Substitutions in a minibinder against a halobacterial universal stress protein

The surface that the binder covered on this universal stress protein from Halobacteria was mostly helical, with adjoining loops, and it mixed aromatic and aliphatic side chains with polar and charged ones. The binder was a helical miniprotein of 93 residues.

Target sequence: MAILAAIDETERSERVVEVANDLATTYDDPLVALHVVPDDEYRAHKESLEDIPGMEDFSLSQQADSAKRFAQQFVIETVDVDTERLRPRGRVGAVTDEILAEVDDLEPRYLVIGGRHRSPAGKVVFGSTAQRLLLDAGCPVVSQIVDGN

Starting binder sequence: GINFKPIFILFFVLFQGILSIAAEKLGDKKIEEMKEKILKEIFKEIRKLIKEKDKEKAKKFFEKLKEMVKEIFPNEEVQKAFLILIDKFKKKV

Co-folded model of the target and the binder:
Amino acid sequence: MAILAAIDETERSERVVEVANDLATTYDDPLVALHVVPDDEYRAHKESLEDIPGMEDFSLSQQADSAKRFAQQFVIETVDVDTERLRPRGRVGAVTDEILAEVDDLEPRYLVIGGRHRSPAGKVVFGSTAQRLLLDAGCPVVSQIVDGN
Amino acid sequence: GINFKPIFILFFVLFQGILSIAAEKLGDKKIEEMKEKILKEIFKEIRKLIKEKDKEKAKKFFEKLKEMVKEIFPNEEVQKAFLILIDKFKKKV
């Protein structure tokens, strides 16, 4: 089985990686680190490159490879990971859908995600991505919450 | 305030994309050998900038990167592609 870490660009993902690496080490599992680039960001990237000579062919696969490298570097810069354990992955698409698809393919022991709850109004509110993952993932989910009171 | 994290993560992804295309299209052994080292160094600097949120340091990073690109990539078309990208993102900070 594997531990799946869903990594985005926020500082919350540092704690996600720490928790996921601890779980992967404890269970002697692969650490699969996934970053998803949203479709609208990919389209904006491609449009930004259309008028740059020699870059008109920027593709989905190149974007996915870049997302994979982001995940790899994020883990390496966050924890002292065993490189034989680390399995970086990159996807392009609807973020929640792509994470759920990875869960379906991988069947991980745990999906590790970040969470934020807002405390100023006295209510706990998860972001829409975290809420969907908690409800729809077909595996146990570990949520690392950072902005508590 | 401007959130540096989405700006710099997007920059890193696009920079890597251009670097990979340039290495593939030009068949330049130097570019291919240097690719991993360049990306590792850039990622380290980006992580620092995201944490510090300093506009002047961010602008200096882009200026230093332009100088590096001019020195490492003498091919005019490759160099131009990188400089256009760098200028676009310098405006965002």
């Amino acid at each position: 089985m594997a531990i799946l870490a869903a990594i985005d660009e926020t500082e919350r993902s540092e704690r996600v990686v720490e928790v996921a690496n601890d779980l992967a080490t404890t269970y002697d599992d692969p650490l699969v680190a996934l970053h998803v680039v949203p479709d609208d960001e990919y389209r904006a990237h491609k449009e930004s490159l259309e008028d740059i000579p020699g870059m008109e062919d920027f593709s989905l696969s190149q974007q996915a490879d870049s997302a994979k490298r982001f995940a790899q570097q994020f883990v390496i810069e966050t924890v002292d990971v065993d490189t034989e354990r680390l399995r970086p992955r990159g996807r392009v698409g609807a973020v929640t859908d792509e994470i759920l698809a990875e869960v379906d393919d991988l069947e991980p022991r745990y999906l590790v995600i970040g969470g934020r709850h807002r405390s100023p109004a006295g209510k706990v509110v998860f972001g829409s991505t975290a809420q969907r993952l908690l409800l729809d993932a077909g595996c146990p989910v570990v949520s690392q919450i950072v902005d508590g009171n | 305030g401007i959130n540096f994290k989405p700006i710099f993560i997007l920059f890193f992804v696009l920079f890597q994309g251009i670097l990979s295309i340039a290495a593939e299209k030009l068949g330049d052994k130097k570019i291919e050998e240097m690719k991993e080292k360049i990306l590792k160094e850039i990622f380290k600097e980006i992580r620092k900038l995201i944490k510090e949120k300093d506009k002047e340091k961010a602008k200096k990073f882009f200026e230093k990167l332009k100088e590096m690109v001019k020195e490492i990539f003498p091919n005019e078309e490759v160099q131009k592609a990188f400089l256009i990208l760098i200028d676009k993102f310098k405006k965002k900070v």

All structures and binding effects described here were computed, and none has been checked by experiment. Each mutant carried one substitution and was compared with the parent sequence, meaning the best design up to that point.

The first substitution, A22L, replaced an alanine in binder helix 1 that had no consistent contact with the target. Predicted affinity was essentially unchanged, and the alanine stayed. The binder shifted, trading some contacts for others, but the leucine only grazed target P53, probably burying too little surface to matter.

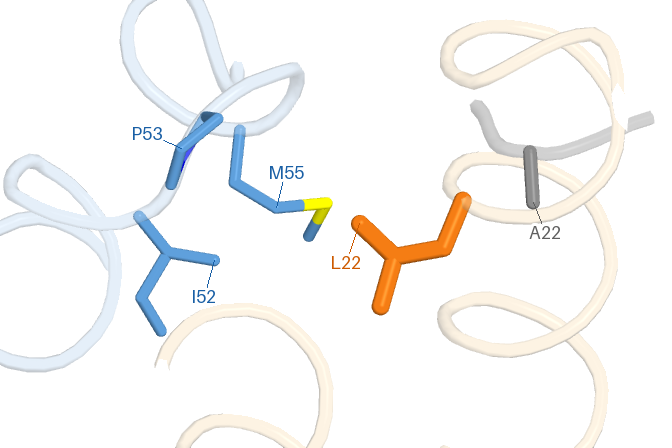
A22L is shown near target I52, P53 and M55, with the old side chain in gray, the new one in orange and target residues in blue. Here and below, any dashes link polar atoms that lie close in one sampled model; the text follows the consensus of the predictions, so the two can differ.

I84V trimmed a side chain in binder helix 4 that rested against target I52. The calculation had no real preference, so the parent sequence was retained. Valine still reached I52, which suggested that this hydrophobic contact did not need the extra methyl group.

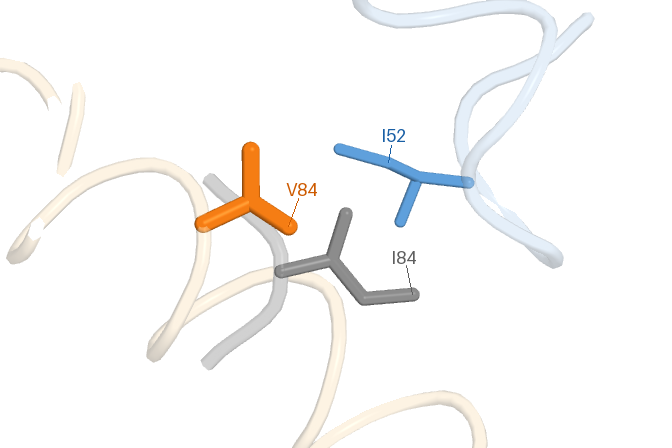
I84V is shown beside target I52.

Q16D replaced a glutamine in binder helix 1 that lay against target S66 and R69. Predicted affinity increased greatly, and this mutant became the parent sequence. The aspartate made a hydrogen bond to S66 and a salt bridge with R69, while binder S20 gained its own hydrogen bond to that arginine. The shorter side chain probably placed its oxygens well for polar partners that glutamine had merely touched.

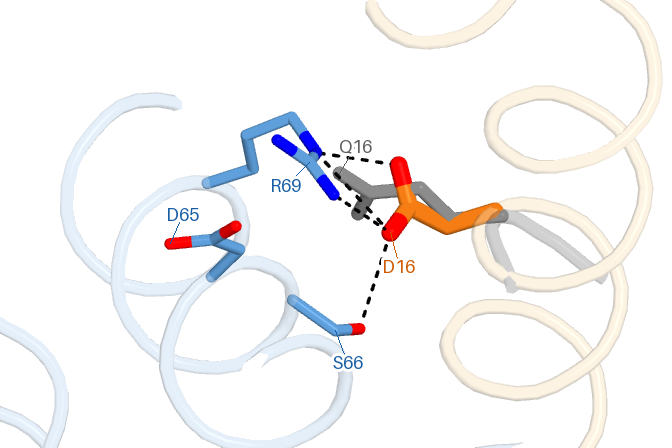
Q16D is shown with target D65, S66 and R69.

L10K exchanged a leucine in binder helix 1, in contact with target H45, for lysine. The substitution was strongly favored by the calculation and was carried forward with D16. Lysine still lay against H45, and elsewhere binder S20 met target Q62 and binder K40 met target Q73. Lysine can pack with its methylene groups while offering a charged tip to polar surroundings, which may have suited this site, though the local contacts hardly explained so large a gain.

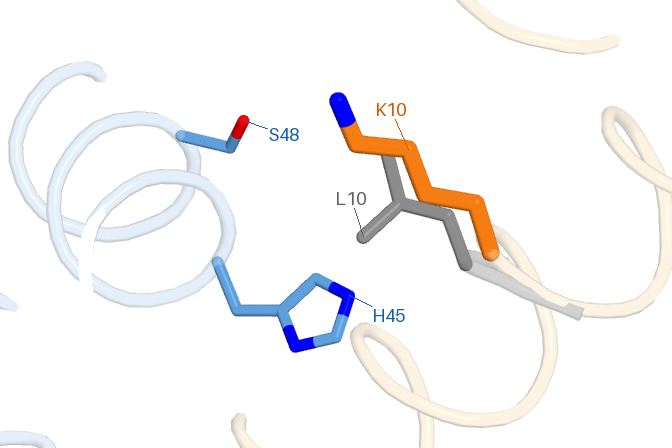
L10K is shown with target H45 and S48.

K10Y then put an aromatic ring in place of that lysine against target H45. The modelled interface deteriorated sharply, and the lysine was kept. Tyrosine leaned on target E41 instead of H45, and binder K25, far along the helix, lost its hydrogen bond to the backbone of target G54. The rigid ring seemed unable to occupy the site that both leucine and lysine had used.

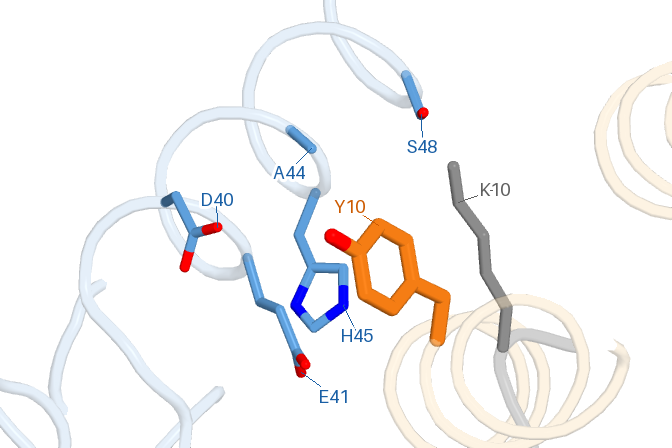
K10Y is shown among target D40, E41, A44, H45 and S48.

I9V shortened the neighboring binder residue, which touched target E9 and F70. Predicted binding stayed about level, and the substitution was not adopted. Valine kept the contact with E9 but no longer reached F70, perhaps at little cost because binder F12 and F43 also covered that ring.

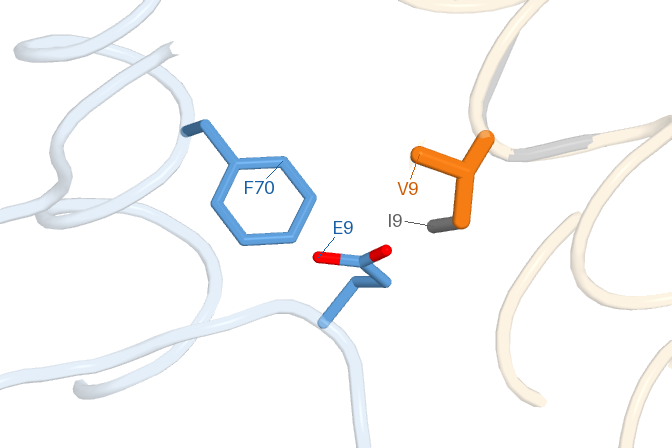
I9V is shown with target E9 and F70.

E24M replaced a glutamate in binder helix 1 that only brushed target Q62. Predicted affinity decreased steeply, so the glutamate remained. Methionine found no lasting partner, and binder K10 and V13 came away from target H45, as did binder L14 from target S48. The glutamate may have helped indirectly, through its charge or solvation, but its marginal contact did not account for the result.

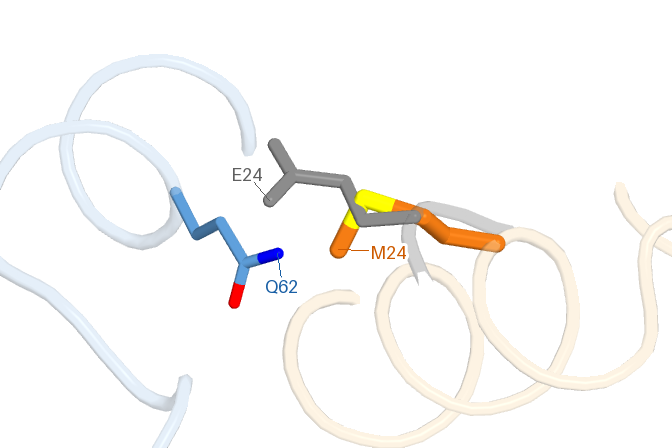
E24M is shown near target Q62.

In binder helix 4, E77L changed a glutamate that skimmed P53 and G54 in a target loop. The calculation disfavored this mutant, and it was set aside. Leucine did settle against P53, but the binder moved, and its K10 left target H45 for a salt bridge with target E41. The added hydrophobic contact apparently did not make up for the rearrangement.

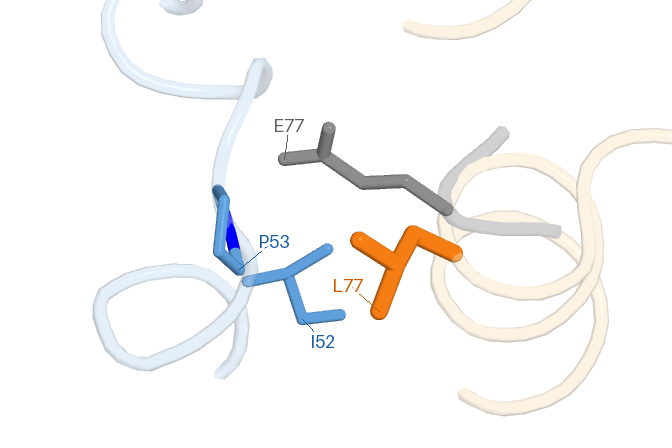
Binder E77L is shown near target I52 and P53, with the old binder laid onto the new pose.

K5P altered a lysine near the start of binder helix 1 that was hydrogen-bonded to the backbone of target E9. It was predicted to diminish binding severely and was dropped. Proline touched target E11 instead, and binder K10 again swung from target H45 to E41. Proline cannot donate a hydrogen bond and also constrains the backbone, and either property could have changed how this end of the helix sat.

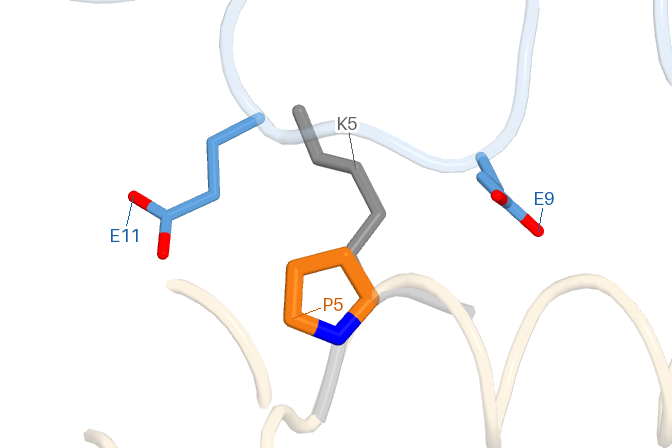
K5P is shown with target E9 and E11, with the old binder superimposed on the new pose.

At the other end of that helix, K25E reversed the charge of the lysine bonded to the backbone of target G54. The result was a large decrease in predicted affinity, and the parent sequence stood. Glutamate made only a glancing contact with G54. A lysine can donate a hydrogen bond to a backbone carbonyl whereas a carboxylate cannot, so the substitution probably removed a tether to the target loop.

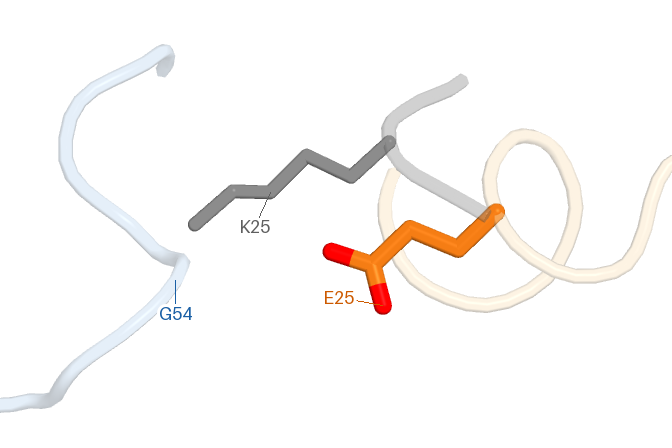
K25E is shown beside target G54, with the old binder laid onto the new pose.

R47V replaced an arginine in binder helix 2 that formed a salt bridge with target E14, lay against target E77 and hydrogen-bonded to target T78. The modelled interface deteriorated, and the arginine was retained. Valine held no stable contact with the target, and the binder shifted. A short nonpolar side chain presumably lacked both the reach and the charge for this acidic patch.

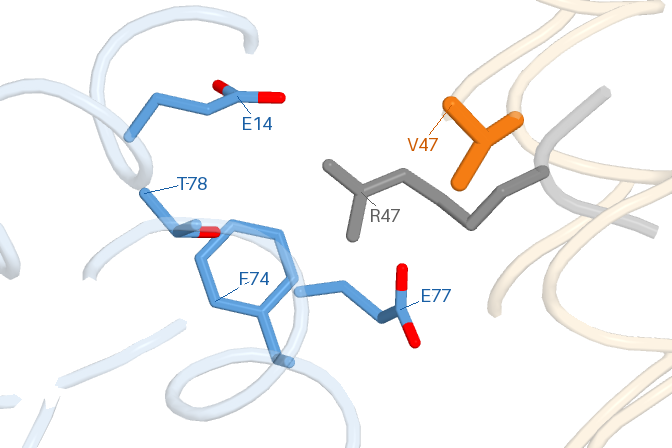
R47V is shown with target E14, F74, E77 and T78.

Also in binder helix 2, K40R changed a lysine that rested on target Q73. The calculation rated the two about equally, leaving lysine in place. Arginine lay against the same glutamine, and its larger charged group appeared to find nothing more to engage.

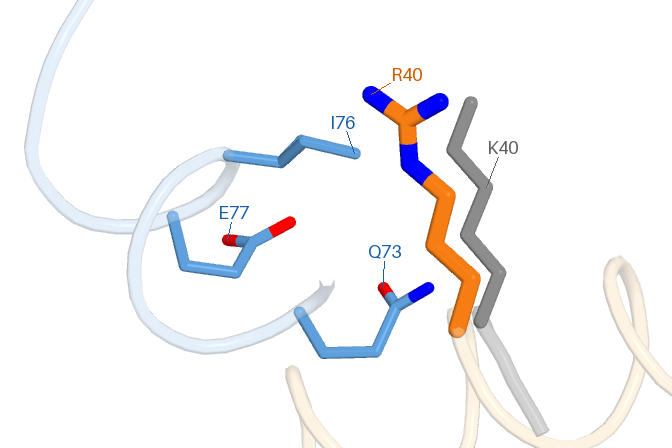
K40R is shown near target Q73, I76 and E77.

I21T put a smaller, polar residue in binder helix 1 where isoleucine had nestled against target M55, D57 and F58. Predicted affinity decreased, and the mutant was not taken further. Threonine kept M55 and F58 and added a hydrogen bond to target Q62, but lost D57. That bond probably did not repay the reduced hydrophobic coverage of the loop.

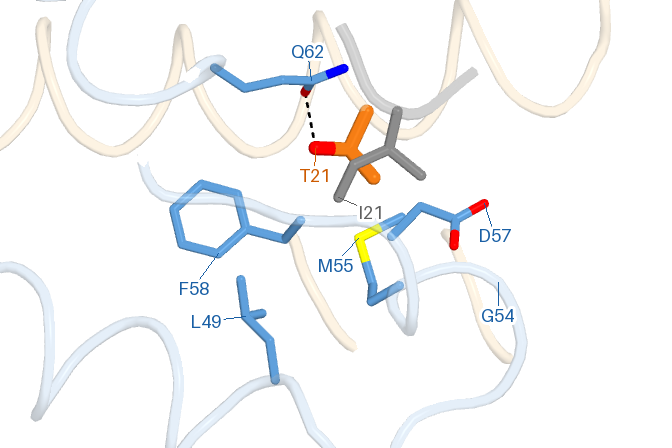
I21T is shown among target residues including M55, D57, F58 and Q62.

F43M replaced a phenylalanine in binder helix 2 that sat against target F70, Q73, F74 and E77. This substitution was disfavored by the calculation, so the ring stayed. Methionine touched the same residues, leaving no missing partner at this position to blame. A flat, rigid ring may simply have fitted the target's phenylalanines better than a flexible chain did.

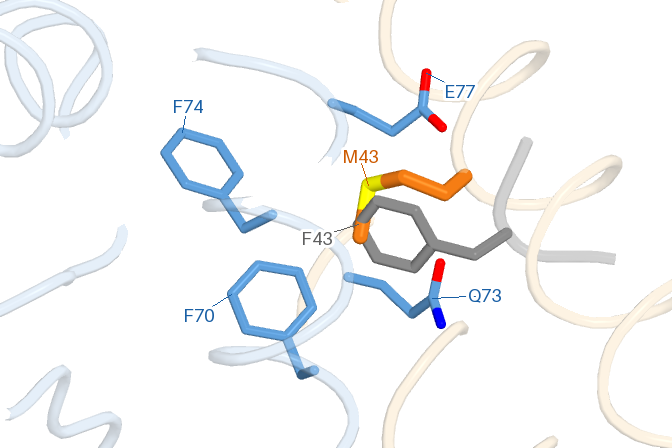
F43M is shown against target F70, Q73, F74 and E77.

K35V removed a lysine in binder helix 2 that touched target R69, bringing like charges close together. Predicted affinity hardly moved, and the parent sequence was kept. Valine had no regular target contact, so any relief from repulsion may have been offset by lost packing. The binder also shifted, with its K10 and V13 leaving target H45 and its L14 leaving target S48. Those same losses had accompanied several disfavored mutants, so they were unlikely to be the whole explanation there.

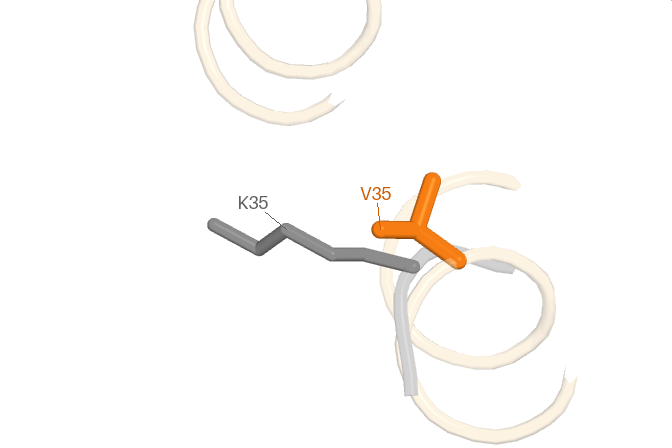
K35V is shown with the old binder laid onto the new pose and no target residue close enough to draw.

D16S revisited the binder aspartate that hydrogen-bonded to target S66 and paired with target R69. The calculation was largely indifferent, and aspartate was carried on. Serine kept the bond to S66 without the salt bridge, while binder F12 and L39 came against R69 and binder K35 paired with target D65. The negative charge was thus dispensable here. A short side chain able to bond to S66 may have been what set both residues apart from glutamine, although the new contacts could also have compensated.

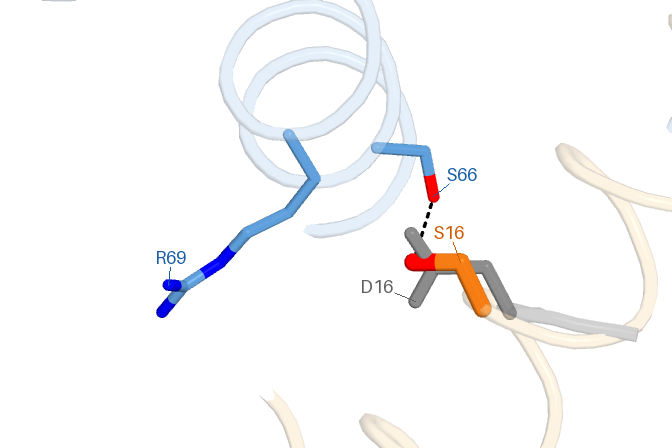
D16S is shown with target S66 and R69.

V13F enlarged a valine in the middle of binder helix 1 that touched target H45. It was predicted to boost binding, and the mutant became the parent sequence. Phenylalanine kept H45 and also reached target V37, S66 and F70, apparently filling a recess that valine had left open. That packing seemed to outweigh the loss of the hydrogen bond from binder D16 to target S66 and of a contact between binder L85 and target I52.

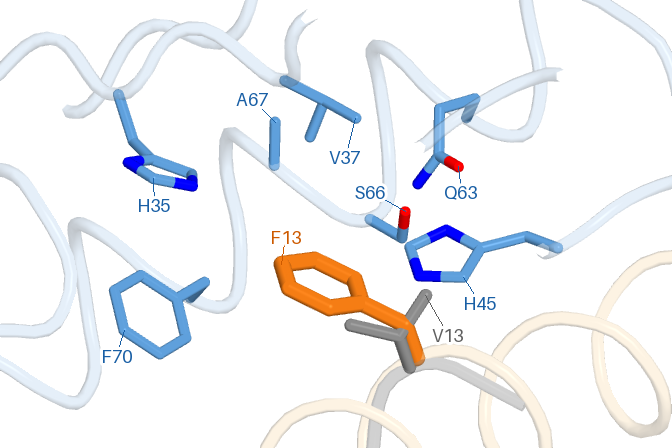
V13F is shown among target residues including V37, H45, S66 and F70.

The best design overall combined L10K, V13F and Q16D. The calculation favored it by a wide margin over the starting binder, and its interface was predicted with confidence.

Final binder sequence: GINFKPIFIKFFFLFDGILSIAAEKLGDKKIEEMKEKILKEIFKEIRKLIKEKDKEKAKKFFEKLKEMVKEIFPNEEVQKAFLILIDKFKKKV

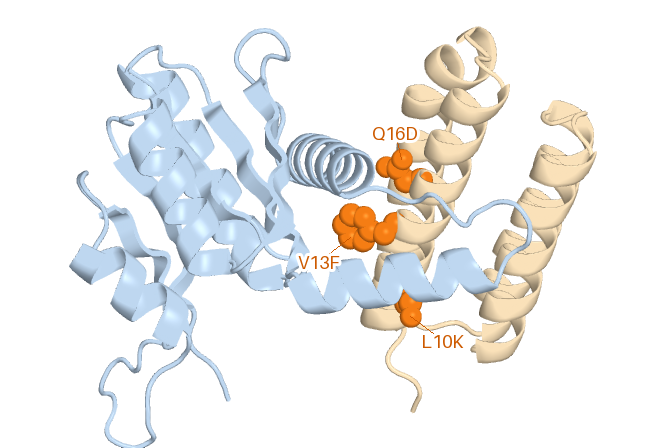
The final complex is shown with the target in pale blue, the binder in pale orange and the side chains from L10K, V13F and Q16D as orange spheres.

Taken together, the predictions favored an aromatic center, with binder F13 reaching toward target V37 and F70 and binder F43 lying against target F70 and F74. Beside it they favored hydrophobic isoleucine at binder position 21 against target M55 and F58. Binder L14, I18, A81 and I84 covered the nearby target L49, I52 and M55, though of these only position 84 was varied.

Around that center, the predictions favored polar side chains of suitable reach on the binder: lysine at 10 along target H45, a short aspartate or serine at 16 by target S66 and R69, lysine at 25 for the backbone of target G54, and arginine at 47 for target E14 and T78. They tolerated the substitutions tried at binder positions 9, 22, 35, 40 and 84. They argued against proline at 5, tyrosine at 10, threonine at 21, a reversed charge at 25, methionine at 43 and valine at 47, and against turning the binder's peripheral glutamates at 24 and 77 into hydrophobic residues.